User: The target is bacterial 7,8-dihydroneopterin aldolase.

Target sequence: MSRDIVYIRDLQVETIIGIYDWERKIKQTVSIDIEMATDIAKAAKSDNIEDALNYKAVGKRIIKLVADSEYQLIETMVETIAQIVLKEFNVNWLRLRVSKPGALRGAKDVGIVIERQNAE

Starting minibinder: PKYLAVFEELIRKDPQLFHDTMERMQEKYGKKWYENPEKLEEFMRLLAENAKDDEMKREILEARERLR

Predicted starting complex, target first:
Amino acid sequence: MSRDIVYIRDLQVETIIGIYDWERKIKQTVSIDIEMATDIAKAAKSDNIEDALNYKAVGKRIIKLVADSEYQLIETMVETIAQIVLKEFNVNWLRLRVSKPGALRGAKDVGIVIERQNAE
Amino acid sequence: PKYLAVFEELIRKDPQLFHDTMERMQEKYGKKWYENPEKLEEFMRLLAENAKDDEMKREILEARERLR
Repeated sequence: MSRDIVYIRDLQVETIIGIYDWERKIKQTVSIDIEMATDIAKAAKSDNIEDALNYKAVGKRIIKLVADSEYQLIETMVETIAQIVLKEFNVNWLRLRVSKPGALRGAKDVGIVIERQNAE
Repeated sequence: PKYLAVFEELIRKDPQLFHDTMERMQEKYGKKWYENPEKLEEFMRLLAENAKDDEMKREILEARERLR
């Protein structure tokens, strides 16, 4: 299946994340990667910003959501981001990764990748 | 508490060292060990001893002084 993708990589946001007592008290940096299906043909023909997916607005929305949150589980965070992007933006398919550096000795990071799409 | 800001600074700079050292302290002393000044001092010493380079070690030692 072929599709055009707009992506944001390594969007770093400080947030409260985790189940340990100290994790509830300090902010940690999470890294967010998102790929969003979009049709670039109209924007490419018109060269008009109004015809392109507003990835800056998506990024700002994700930053605000995550920075204002206090989730215990990465699972909850990742699902919430996905549903907001699908609901609030003209995005019908996405792949989303949220990762937490330092969570496992020897690993660069540990995280969750999900793929979600709207019905239709 | 003063240690929260120091923790946020240090976890940002070296998250793997911070997490590893937190786990070691929790295994040794249990929950909320960082509320004990002697244990907090031990934590800062362990961070400095295991710092990846001299610059990180200096930053940890400077943060340690801010806790005193």

Every structure and binding outcome here is a computational prediction, not a measurement.

In which direction does the binder mutation p.Glu8His push binding?

Expert: Downward, the predictions say. Glu8, in the first helix, rests against target Ile26 and hydrogen-bonds to the backbone of target Lys27. Histidine only grazes them, and binder Ile11 and Phe18 also lose contact with Ile26. The ring probably cannot match glutamate's flexible reach.

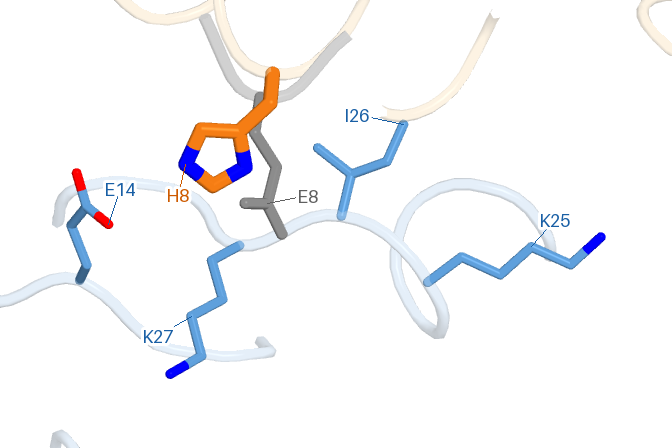
p.Glu8His, with the old side chain gray, the new one orange, and target Glu14, Lys25, Ile26 and Lys27 blue. In every panel, a dashed line is a polar contact in that particular model; a bond that most other predictions lack is treated as absent in the text.

User: Is p.Gln16His with p.Tyr34His a neutral change?

Expert: No, it is predicted to be detrimental. His16, in the second helix, keeps a hydrogen bond to the target's Ala107 backbone and adds contacts with its Gly102 and Lys108. In the binder's loop, however, His34 gives up tyrosine's hydrogen bonds to target Asp21 and Lys25 and its packing against Trp22. Those losses may outweigh the gains.

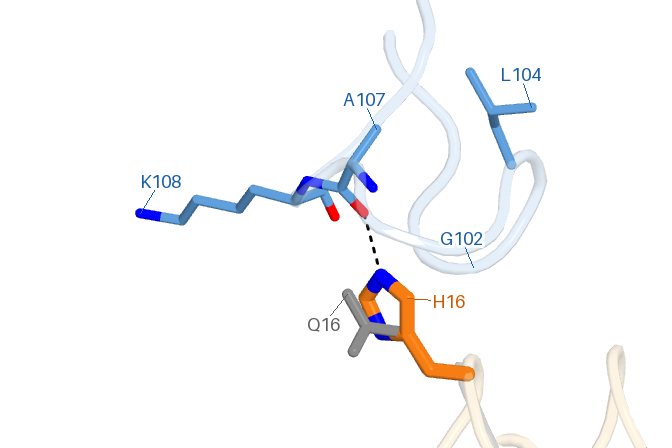
p.Gln16His beside target Gly102, Leu104, Ala107 and Lys108.

User: Assume p.Glu8Gln and p.Gln26Met are introduced. Is binding predicted to drop?

Expert: No, it is predicted to rise, and this candidate becomes the incumbent. Gln8 retains glutamate's contacts and adds packing against target Lys27. Binder position 26, in the second helix, goes from brushing target Asp21 to brushing Tyr20. The gain comes despite lost polar contacts, including binder Asp20's salt bridge to target Arg105. A neutral amide may suit the target backbone better, but this pair alone cannot assign credit.

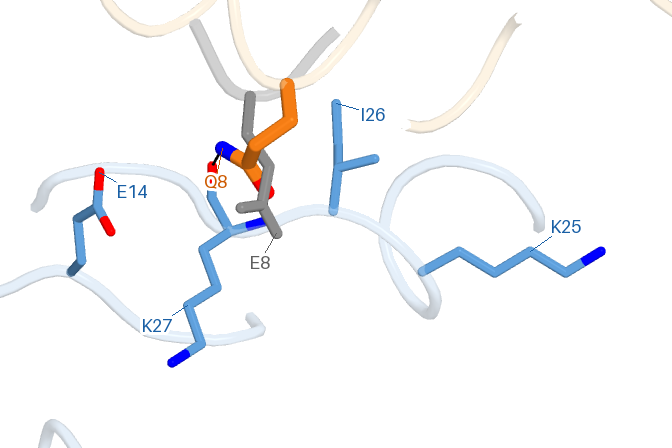
p.Glu8Gln near target Glu14, Lys25, Ile26 and Lys27.

User: How does p.Gln8Trp compare with the incumbent in affinity?

Expert: It is predicted to fall far short. Glutamine fits against target Ile26 and Lys27, whereas the tryptophan candidate cannot be placed reliably. The indole may be too bulky, though there are no trustworthy contacts to check.

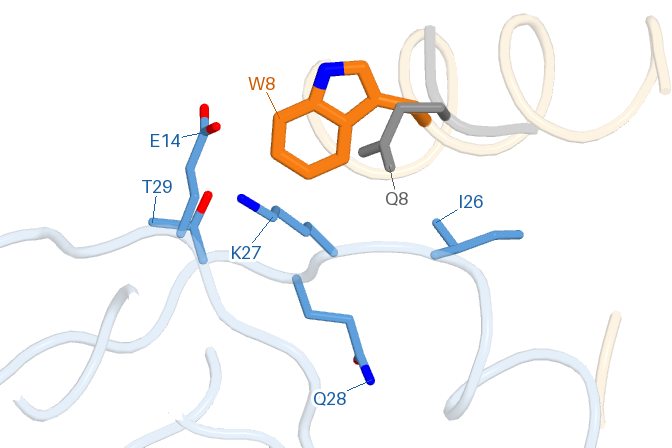
p.Gln8Trp with target Glu14 and Ile26 through Thr29.

User: Does p.Gln8Glu with p.Trp33Phe hurt binding?

Expert: No, predicted binding is essentially unchanged, and the incumbent stays. Glu8 preserves the packing against target Ile26 and Lys27 and the backbone hydrogen bond. Binder loop position 33 makes no lasting target contact with either aromatic side chain.

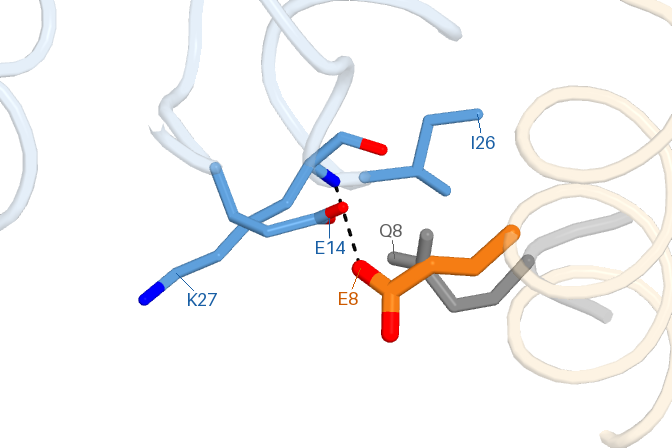
p.Gln8Glu beside target Glu14, Ile26 and Lys27.

User: Good or bad for binding: p.Arg12Leu with p.Gln16Asn?

Expert: Bad, as modelled. Leu12, in the first helix, still touches target Glu14 but cannot form arginine's salt bridge. Asn16 replaces glancing contacts with a hydrogen bond to the target's Gly102 backbone, and binder Glu23 gains a salt bridge to target Arg105. Losing the charge pair at Glu14 plausibly costs more, though neither mutation is isolated.

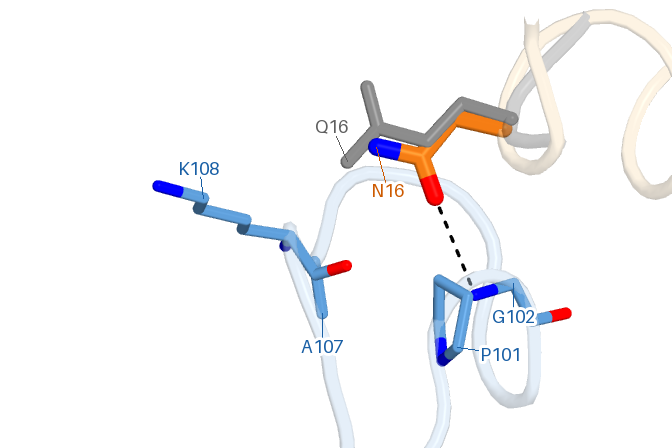
p.Gln16Asn near target Pro101, Gly102, Ala107 and Lys108.

User: Which way does p.Ile11Tyr move binding?

Expert: Nowhere; predicted binding stays put, so Ile11 remains. From the first helix, isoleucine nestles against target Trp22, Ile26 and Gln28. Tyrosine keeps only Gln28 of these, but hydrogen-bonds to the target's Thr29 backbone, while binder His19 picks up target Ala103. The exchange appears roughly even.

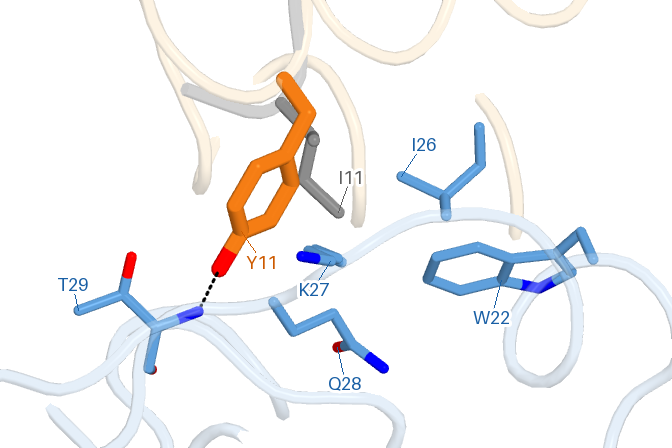
p.Ile11Tyr with target Trp22 and Ile26 through Thr29.

User: Is p.Leu4Phe with p.Tyr34Arg neutral as far as binding goes?

Expert: No, it is predicted to be highly detrimental. Phe4, in the first helix, adds target Ile26 to leucine's contact with Lys25, but binder Gln8 and Ile11 lose their hold on Ile26. Arg34 trades a hydrogen bond for a salt bridge with target Asp21 and leaves Trp22. Crowding around Ile26, lost aromatic packing, or both could be responsible.

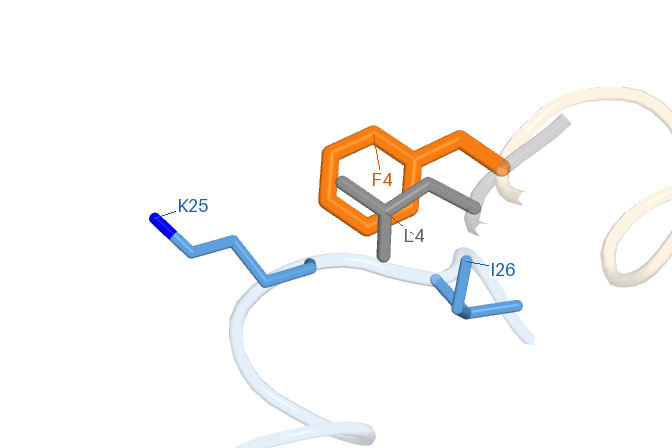
p.Leu4Phe beside target Lys25 and Ile26.

User: Suppose p.Asp20Glu is introduced. Is binding expected to drop?

Expert: No, it is expected to stay level, and the mutation is not kept. The longer side chain, in the second helix, turns a marginal contact with target Arg105 into packing, which apparently adds little.

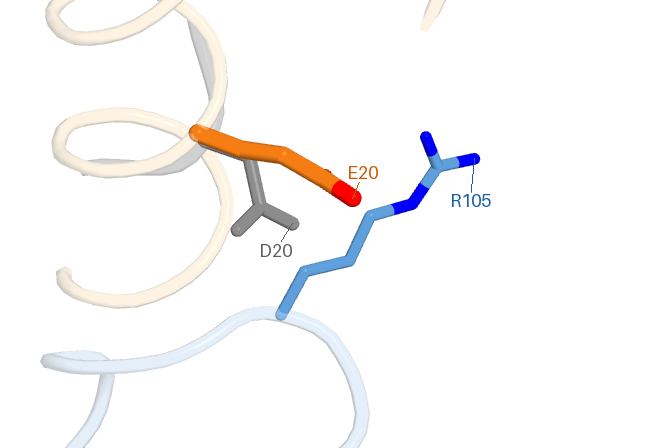
p.Asp20Glu next to target Arg105.

User: How does a candidate with p.Gln8Glu and p.His19Tyr measure up to the incumbent?

Expert: Its predicted affinity falls far short. His19, in the second helix, lies against target Trp22 and Gly102 and hydrogen-bonds to Gln28. Tyrosine keeps these and reaches target Lys100 and Ala103. However, binder Ile11 parts from Trp22 and Gln28, binder Arg12 loses its salt bridge, and Glu8 loses packing against target Lys27. The larger ring may displace the first helix, although glutamate could share the blame.

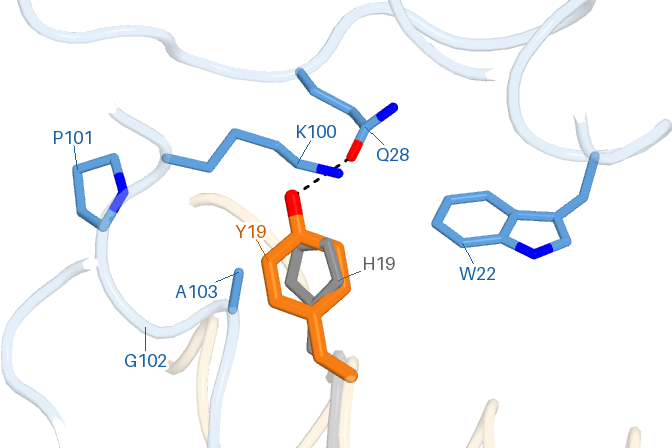
p.His19Tyr among target Trp22, Gln28 and Lys100 through Ala103.

User: Does p.Arg12Leu with p.Met22Arg hurt binding?

Expert: Yes, it hurts predicted binding severely, and no dependable bound arrangement emerges. In the incumbent, Arg12 pairs with target Glu14, and Met22, in the second helix, leans on target Trp22. Since p.Arg12Leu does less damage in its earlier pairing, putting a charge in methionine's place is a reasonable suspect.

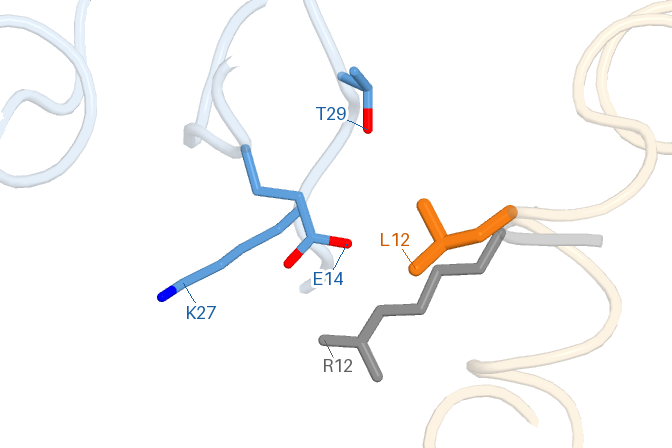
p.Arg12Leu laid onto the earlier design's pose, with target Glu14, Lys27 and Thr29.

User: Is p.Lys31Val good or bad for binding?

Expert: Good, by prediction, and this candidate is the new incumbent. Neither side chain at this loop position has a steady target contact, but binder Tyr34 gains a hydrogen bond to the backbone of target Trp22. Branched, less flexible valine may help indirectly by shaping the loop.

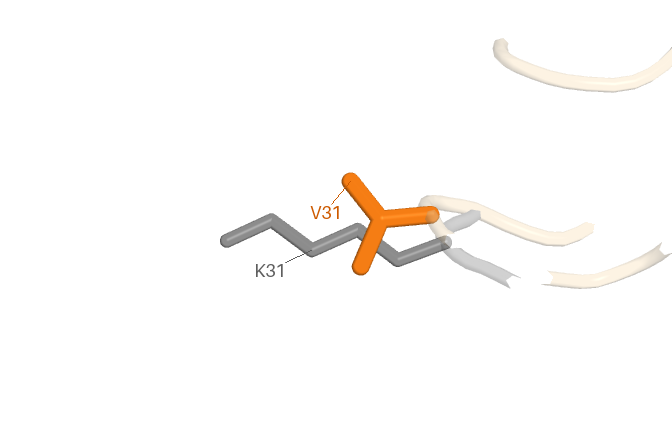
p.Lys31Val, with no target residue close enough to draw.

User: In which direction does p.Gln8Ala push binding?

Expert: Sharply downward in the predictions. Alanine only skims target Ile26, losing glutamine's packing and its hydrogen bond to the Lys27 backbone. A methyl group seems too short for this site, and the return of binder Asp20's salt bridge to target Arg105 does not rescue it.

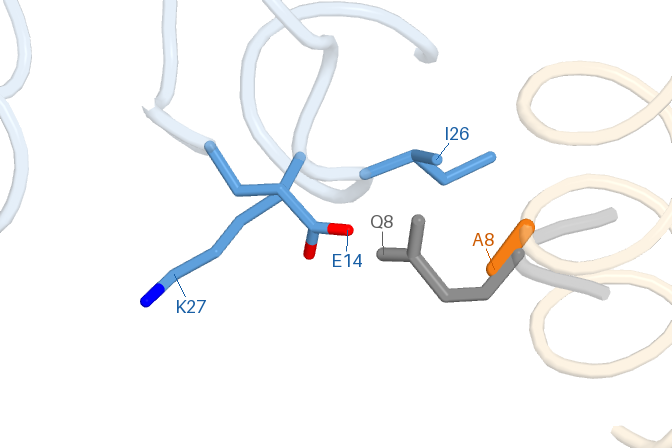
p.Gln8Ala near target Glu14, Ile26 and Lys27.

User: Is p.Tyr3Glu with p.Tyr34Ile a neutral change?

Expert: No, it is computed to be very detrimental. Tyr3, in the first helix, has just a faint contact with target Lys25, which glutamate loses. Ile34 forfeits tyrosine's hydrogen bonds to target Asp21 and Trp22 and its packing against Trp22, while binder Gln8 slips off target Ile26. Removing Tyr34's ring and hydroxyl is the likelier cause, though unproven.

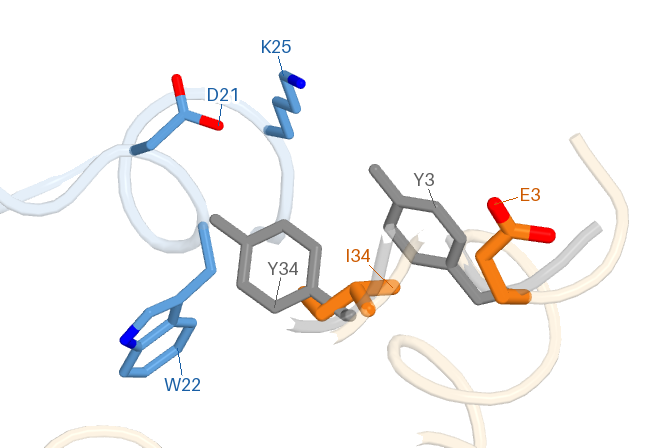
p.Tyr34Ile and p.Tyr3Glu with target Asp21, Trp22 and Lys25.

User: Assume p.Gln8Glu and p.His19Tyr go into the incumbent now that it carries Val31. Is binding predicted to drop?

Expert: Yes, it is predicted to drop steeply. Tyr19 again spreads onto target Lys100 and Ala103, while Glu8 loses packing against target Lys27 and binder Arg12 loses its salt bridge. This time binder Phe7 leaves target Ile26. Extra contacts once more seem to come at the first helix's expense.

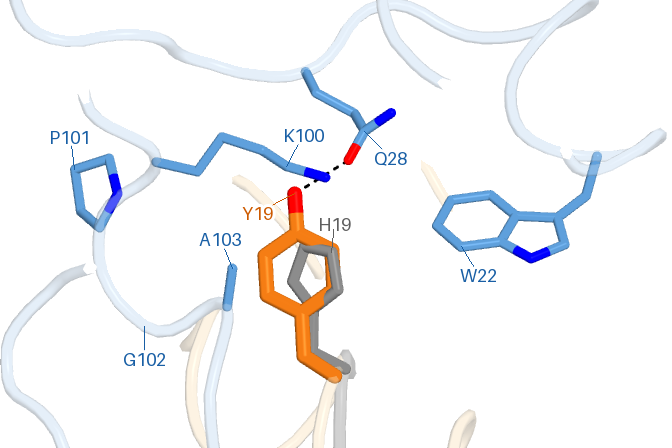
p.His19Tyr beside target Trp22, Gln28 and Lys100 through Ala103.

User: How does p.Glu41Asp compare with the incumbent?

Expert: It matches it closely in predicted affinity and is not carried forward. Position 41, in the third helix, keeps its charge and has no persistent target contact either way.

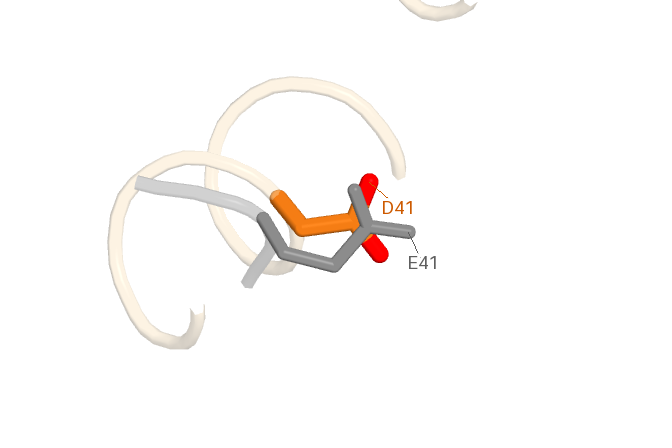
p.Glu41Asp, with no target residue near enough to show.

User: Does p.Gln8Glu alone hurt binding?

Expert: Yes, predicted binding suffers greatly. The contacts do not explain it: Glu8 keeps glutamine's interactions with target Ile26 and Lys27, and binder Phe18 even gains packing against Ile26. Nor is charge alone a sufficient explanation, since glutamate is tolerated in the candidate with Phe33 and Lys31. The result also means Tyr19 cannot be singled out for the losses in its pairings.

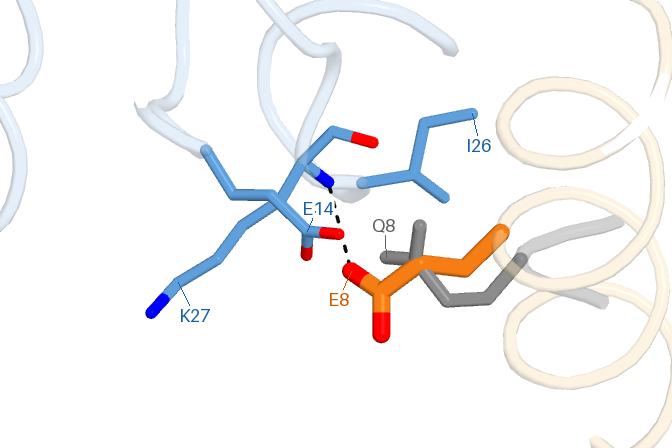
p.Gln8Glu with target Glu14, Ile26 and Lys27.

User: Which design is best overall?

Expert: The incumbent carrying p.Glu8Gln, p.Gln26Met and p.Lys31Val. It is predicted to bind far better than the start, with a confidently modelled interface.

Final sequence: PKYLAVFQELIRKDPQLFHDTMERMMEKYGVKWYENPEKLEEFMRLLAENAKDDEMKREILEARERLR

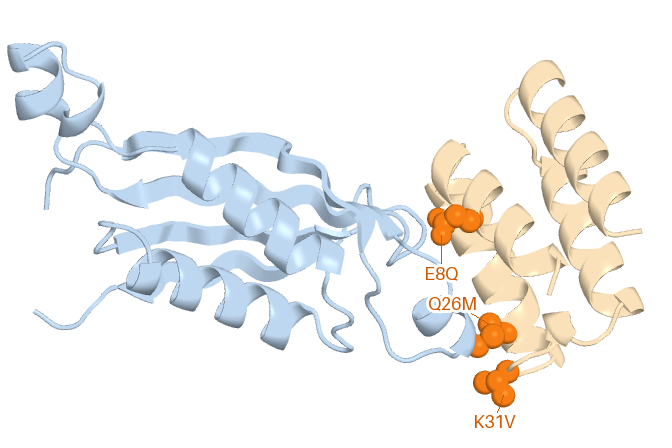
The final complex, with the target pale blue, the binder pale orange and the side chains that differ from the start as orange spheres.

User: What does this target want from a binder?

Expert: The predictions favor hydrophobic cover for target Trp22 and Ile26, bordered by well-placed polar groups. Binder Leu4, Phe7 and Ile11 cover Ile26, while binder Ile11, Phe18, His19, Met22 and Tyr34 surround Trp22. Binder Met26 adds packing against target Tyr20.

For the polar contacts, they favor glutamine at binder position 8 to reach the target's Lys27 backbone, arginine at 12 for target Glu14, histidine at 19 for target Gln28, and tyrosine at 34 for target Asp21 and the Trp22 backbone. Valine is favored at 31, perhaps as loop support.

They disfavor histidine, tryptophan and alanine at binder position 8, and glutamate there in most settings. Replacing binder Arg12, His19, Met22 or Tyr34, or enlarging Leu4, also looks risky, though that evidence comes from paired mutations. Added contacts with target residues 100 to 108 bring no net predicted gain in these candidates, so the packing around target Trp22 and Ile26 takes priority.